Researcher: The target is a helix-turn-helix protein from Bacillales, possibly just one domain of it, and the binder is an antibody Fv.

Target sequence: MELVKRNWLAELRNDIGLTQEAVAKMAKIERSTYTKAENGYPVRVKTAKSIASVLGVNWTLFFDNNCDLKGQRDVVNHN

Starting binder: VH: QVQLKESGPGLVAPSQSLSITCTVSGFSLTSYTVNWIRQPPGKGLEWLGMIIPKGKTFYNSALKSRLSITKDNSKSQVFLKMNSLQTDDTARYYCARSDVSSATGLAFDYWGQGTLVTVSA VL: DIQMTQTTSSLSASLGDRVTISCRASHDALHNVNWYQQKPDGTLKLLIYYADNLYSGVPSRFSGSGSGTDYSLTISNLEQEDVATYFCQQFYNGQFTFGGGTKLEIK

Where is the site?

Modeller: It spans target Asn14 to Met26 and Ser50 to Asn58, both mixing helix and loop. VH faces mainly the first stretch and VL the second, with each chain numbered sequentially rather than by an antibody scheme. All structures and binding effects here are computed, not measured.

Researcher: If I introduce VH Ala103Trp, does binding go down?

Modeller: Yes, it is predicted to drop. This CDR-H3 residue rests against target Lys25 as either alanine or tryptophan. The large ring finds no new partner, so it may only add awkward bulk. The starting design remains our baseline.

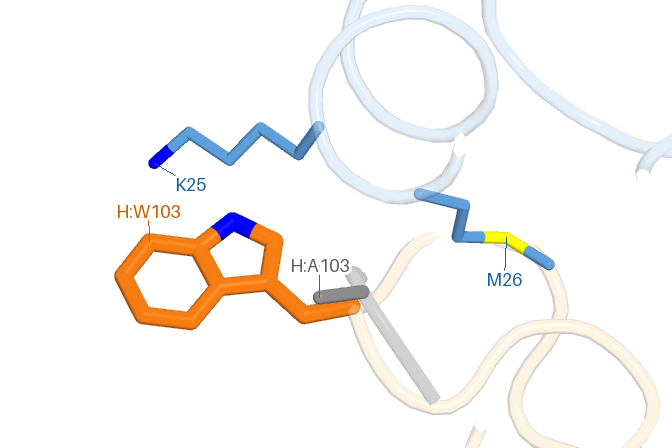
VH Ala103Trp, with the old side chain in gray, the new one in orange, and target Lys25 and Met26 in blue. Dashes in these pictures mark polar contacts in a single prediction; the discussion ignores those that don't recur across predictions.

Researcher: Does VL Leu30Asn make the binder stickier?

Modeller: No, it is modelled as about equally sticky. Leucine in CDR-L1 touches target Ser53 and hydrogen-bonds to it through its own backbone. Asparagine keeps both contacts and adds a bond to the target Lys49 backbone, perhaps gaining no more than it gives up with water. Leucine stays.

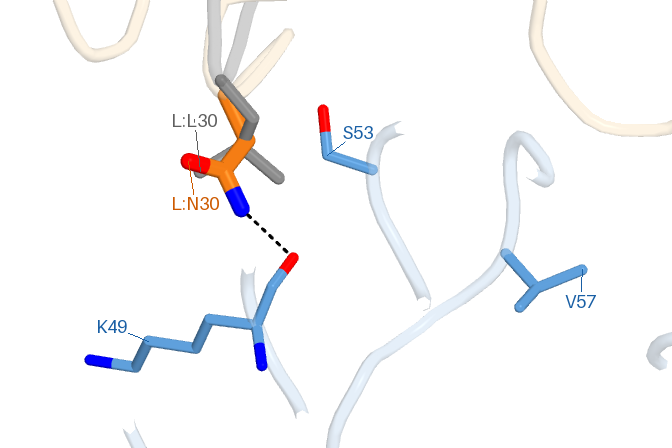
VL Leu30Asn beside target Lys49, Ser53 and Val57.

Researcher: Can you tell me whether VH Lys56Gln with VL Asn32Ser damages the interface?

Modeller: Yes, predicted binding suffers badly. In the baseline, VH Lys56 in CDR-H2 forms a salt bridge with target Asp15, while VL Asn32 in CDR-L1 hydrogen-bonds to the backbone of target Ser53 and Val54. Glutamine lacks the charge and serine has less reach, so either could be responsible. The variant cannot be placed reliably on the target, leaving its contacts unknown.

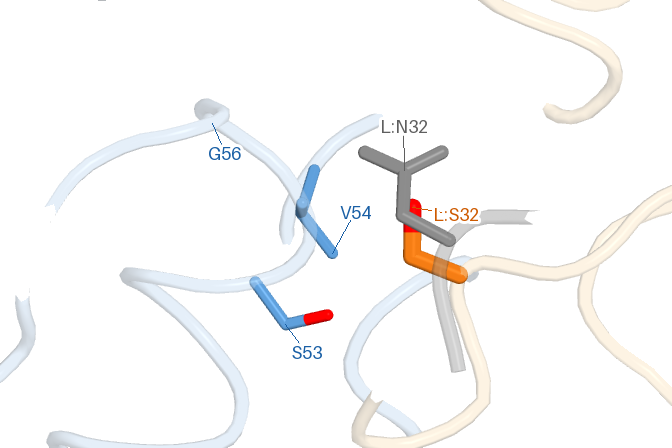
VL Asn32Ser beside target Ser53, Val54 and Gly56.

Researcher: Is binding better after VH Val100Pro and VH Ser102Asp, or not?

Modeller: Better, yes, by prediction, and this CDR-H3 pair enters the baseline. Proline gives up valine's contact with target Gly17 but keeps Leu18 and the backbone-to-backbone hydrogen bond with Thr19. Serine grazes target Ala22, and aspartate grazes Met26 as well. VH Ile52 also gains contact with target Ile16. Proline may stiffen the loop usefully, but this round cannot separate the mutations.

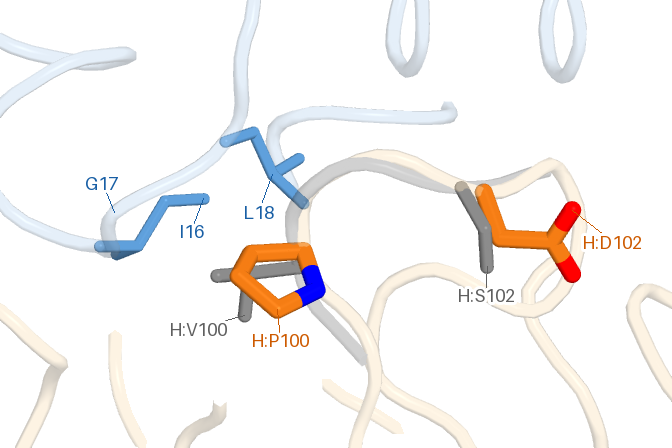
VH Val100Pro and Ser102Asp, with target Ile16, Gly17 and Leu18.

Researcher: With VH Pro100Val and VL Leu30Phe, does it bind more tightly or more loosely than the baseline?

Modeller: Neither; it is expected to bind about as well. Valine regains target Gly17, and phenylalanine meets target Ser53 as leucine does. VH Ile52 moves from target Ile16 to Gly17, while VH Met50 picks up Ile16. The mutations could each be neutral or could cancel out. Neither is kept.

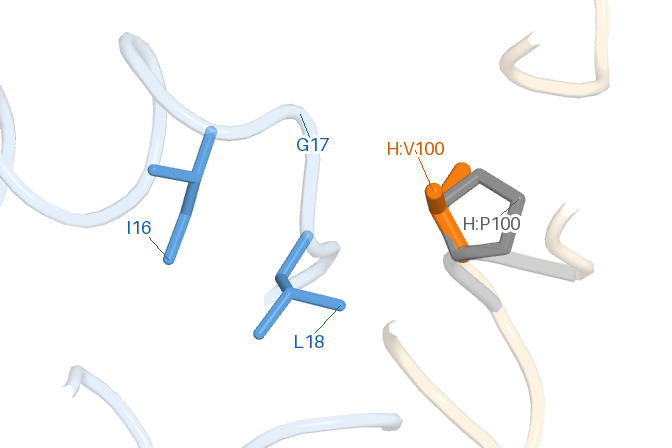
VH Pro100Val near target Ile16, Gly17 and Leu18.

Researcher: So if I introduce VH Phe58Lys, does binding go down?

Modeller: No, predicted binding goes up greatly, and lysine joins the baseline. Phenylalanine in CDR-H2 lies against target Asp15; lysine reaches Ile16 too. Nearby, VH Met50 gains target Ile16 and VH Ile52 gains Gly17. A flexible chain may let this face settle more snugly than a rigid ring does. Positive charge could also suit the acidic Asp15, although no new salt bridge appears.

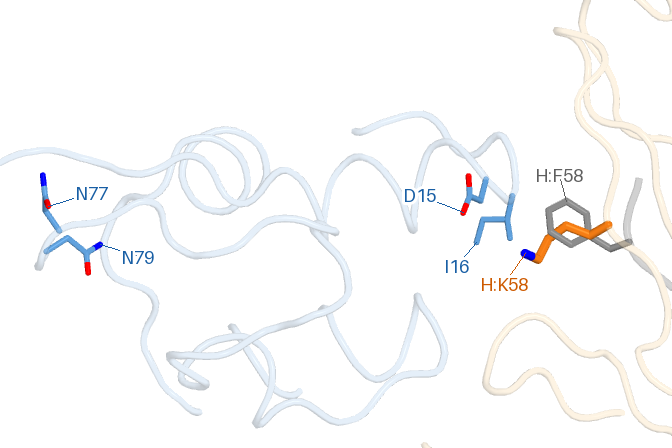
VH Phe58Lys with target Asp15, Ile16, Asn77 and Asn79.

Researcher: Do VH Leu106Gly and VL Tyr50Ile make it stickier?

Modeller: No, far less sticky in the model. VH Leu106 in CDR-H3 covers target Leu18 and Met26, whereas glycine makes no lasting contact. VL Tyr50 in CDR-L2 hydrogen-bonds to target Ser53 and touches Val54; isoleucine meets Lys25 and Met26 instead. The binder shifts, gaining a salt bridge from VL Asp52 to target Lys28 but losing other contacts with target Leu18 and Ser53. Lost hydrophobic cover and lost hydrogen bonds may both contribute.

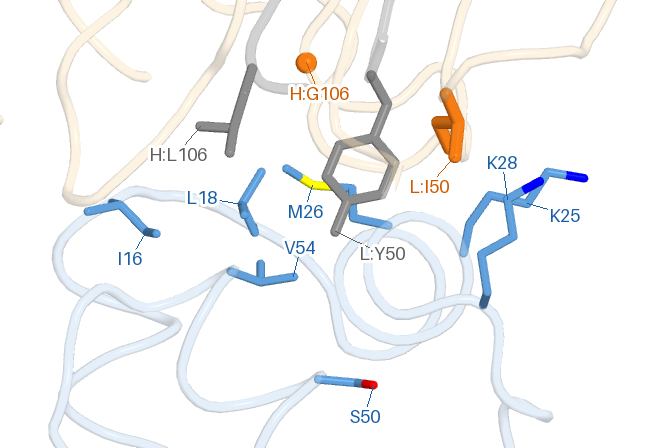
VL Tyr50Ile and VH Leu106Gly, with target residues including Leu18, Lys25, Met26 and Val54.

Researcher: Would VH Asp102Tyr with VH Leu106Tyr damage the interface?

Modeller: Yes, binding is predicted to suffer. Tyrosine at 102 stays peripheral like aspartate, only brushing target Ala22. Tyrosine at 106 keeps target Leu18 and Met26, adds Ile16 and bonds to the Val54 backbone. However, VL Asn32 loses its own bond to that backbone, so the new contact may displace a more useful one.

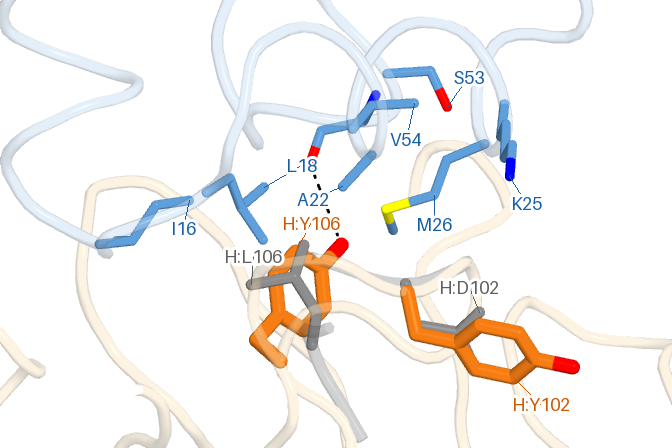
VH Leu106Tyr and Asp102Tyr, with target residues including Ile16, Leu18, Ala22, Met26 and Val54.

Researcher: Is binding better after VL Tyr92Phe, or not?

Modeller: Not better; the prediction is essentially unchanged. Either ring in CDR-L3 lies against target Gly56 and Val57, suggesting that the hydroxyl contributes little. The baseline keeps tyrosine.

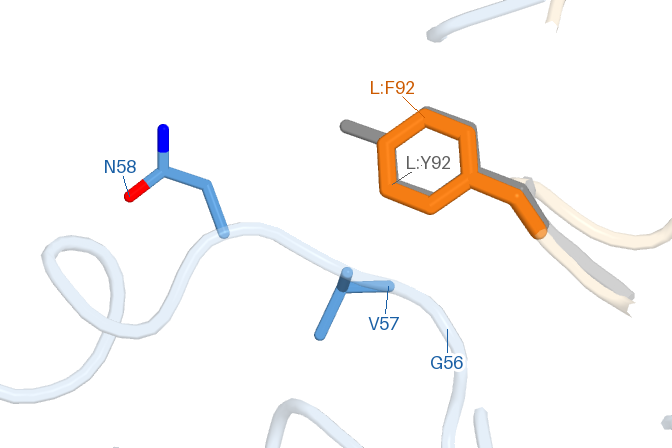
VL Tyr92Phe beside target Gly56, Val57 and Asn58.

Researcher: Does the VH Pro100Leu variant bind more tightly or more loosely than the baseline?

Modeller: Much more loosely, as computed. Leucine touches target Gly17 as well as Leu18, but the backbone bond to Thr19 disappears. VH Leu106 also loses target Leu18, and VL Asn32 loses its bond to target Val54. Proline and valine both preserve the Thr19 bond, so the longer leucine probably crowds this spot.

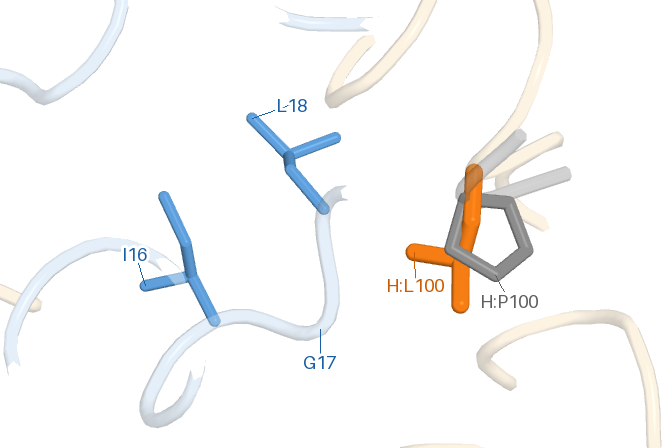
VH Pro100Leu near target Ile16, Gly17 and Leu18.

Researcher: If I introduce VH Asp102Ser, does binding go down?

Modeller: No, predicted binding holds steady. Aspartate skims target Ala22, Lys25 and Met26, and serine still skims Ala22 and Met26. The charge seems dispensable in this baseline, though aspartate stays.

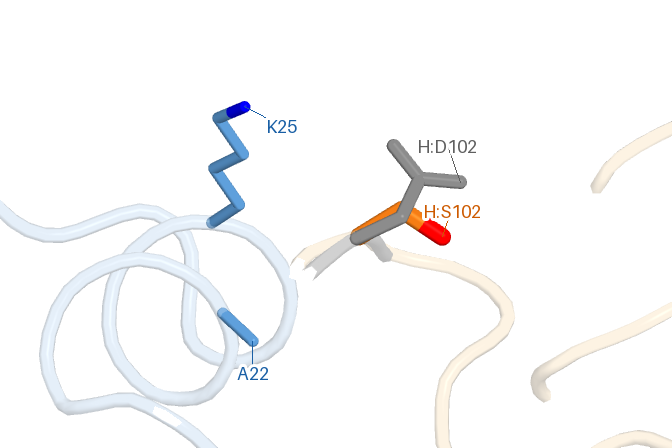
VH Asp102Ser near target Ala22 and Lys25.

Researcher: Do VH Ser101Leu and VH Asp102Glu make it stickier?

Modeller: No, it is predicted to be less sticky. Light CDR-H3 contacts become firmer, with leucine against target Thr19 and glutamate in a salt bridge with Lys25. Meanwhile, VL Phe91 in CDR-L3 loses target Gly56. Gains at the edge may disturb packing elsewhere, but neither mutation can be blamed alone.

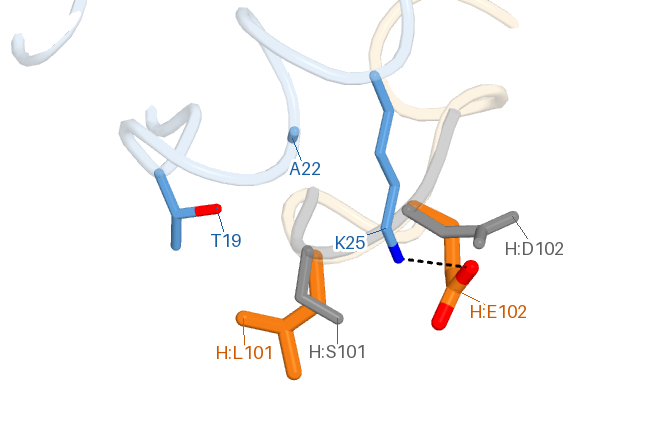
VH Ser101Leu and Asp102Glu, with target Thr19, Ala22 and Lys25.

Researcher: Can you tell me whether VL Leu30Gly damages the interface?

Modeller: No, it is expected to benefit binding, and glycine enters the baseline. Leucine touches target Ser53 and Gly56 and bonds to Ser53 through its backbone. Glycine only brushes Ser53, and VL Tyr50 loses its bond to that residue too. These losses do not explain the gain; reduced bulk may ease the loop's fit.

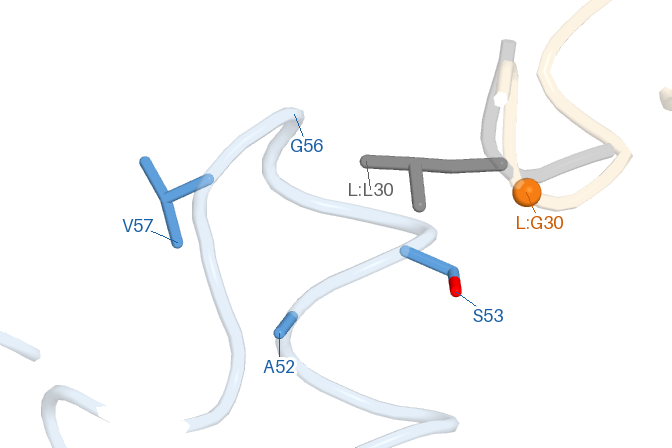
VL Leu30Gly beside target Ala52, Ser53, Gly56 and Val57.

Researcher: Is binding better after VL Gly30Ser, or not?

Modeller: Not better; it is modelled as about the same, so glycine stays. Serine restores close contact and the backbone bond with target Ser53, and VL Tyr50 regains its bond there. Since serine matches glycine while asparagine matches leucine, small size seems to matter more than these bonds.

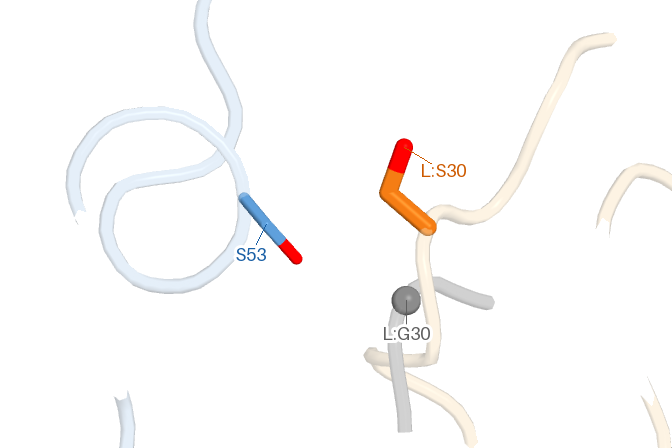
VL Gly30Ser beside target Ser53.

Researcher: Does VH Lys56Tyr bind more tightly or more loosely than the baseline?

Modeller: Neither; predicted binding is similar, and lysine stays. Tyrosine gives up the packing and salt bridge with target Asp15 and just grazes Asn14. That bridge therefore looks optional, which casts suspicion on VL Asn32Ser in the earlier pair, although the baseline there is different.

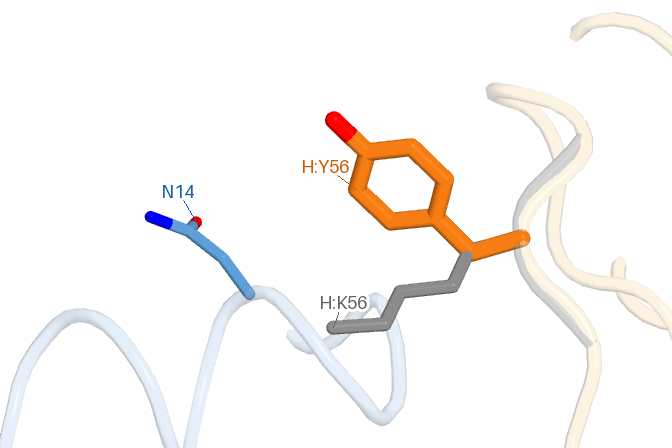
VH Lys56Tyr near target Asn14, with the old binder laid onto the new pose.

Researcher: If I introduce VH Asp102Asn and VH Leu106Trp, does binding go down?

Modeller: Yes, computed binding drops sharply. Asparagine retains only a faint touch on target Ala22. Tryptophan bonds to the target Val54 backbone but abandons leucine's contacts with Leu18 and Met26. New bonds from VL Gly30 and Tyr50 to target Ser53 do not compensate. Lost hydrophobic packing is the likelier cause, though the pairing leaves that unproven.

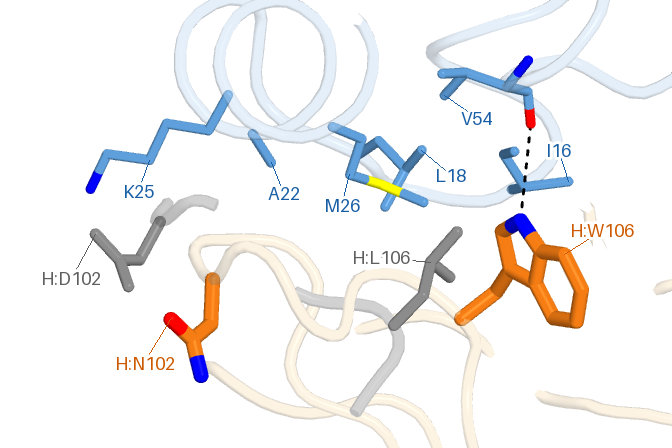
VH Leu106Trp and Asp102Asn, with target residues including Leu18, Ala22, Met26 and Val54.

Researcher: Which design is best overall?

Modeller: The one carrying VH Phe58Lys, Val100Pro and Ser102Asp with VL Leu30Gly. It is predicted to bind far better than the start, and its modelled interface is confident.

Final binder: VH: QVQLKESGPGLVAPSQSLSITCTVSGFSLTSYTVNWIRQPPGKGLEWLGMIIPKGKTKYNSALKSRLSITKDNSKSQVFLKMNSLQTDDTARYYCARSDPSDATGLAFDYWGQGTLVTVSA VL: DIQMTQTTSSLSASLGDRVTISCRASHDAGHNVNWYQQKPDGTLKLLIYYADNLYSGVPSRFSGSGSGTDYSLTISNLEQEDVATYFCQQFYNGQFTFGGGTKLEIK

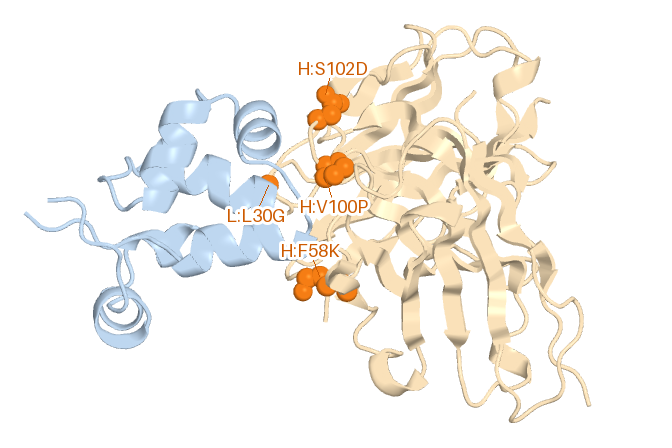
The whole final complex, with the target pale blue, the binder pale orange and side chains that differ from the start as orange spheres.

Researcher: What does this target want from a binder?

Modeller: The predictions favor snug hydrophobic packing alongside hydrogen bonds to the target's backbone. VH Met50, Ile52 and Lys58 gather around target Ile16 with VL Phe91, and lysine in place of the ring at VH 58 is the clearest single gain. VH 100 favors a compact residue, proline or perhaps valine, that preserves the bond to target Thr19. VH 106 appears to suit leucine over target Leu18 and Met26, although every replacement there comes with another mutation.

On the other stretch, the favored design bonds VL Asn32 to the backbone of target Ser53 and Val54, and pairs the backbones of VL Asn93 and target Gly56. VL 92 accepts tyrosine or phenylalanine, and VL 30 favors glycine or serine. Charge at VH 56 or 102 seems optional.

The predictions discourage leucine at VH 100, tryptophan at VH 103 and, less certainly, glycine or large rings at VH 106 and serine at VL 32. They also discourage adding a hydrogen bond or salt bridge at the expense of the existing fit.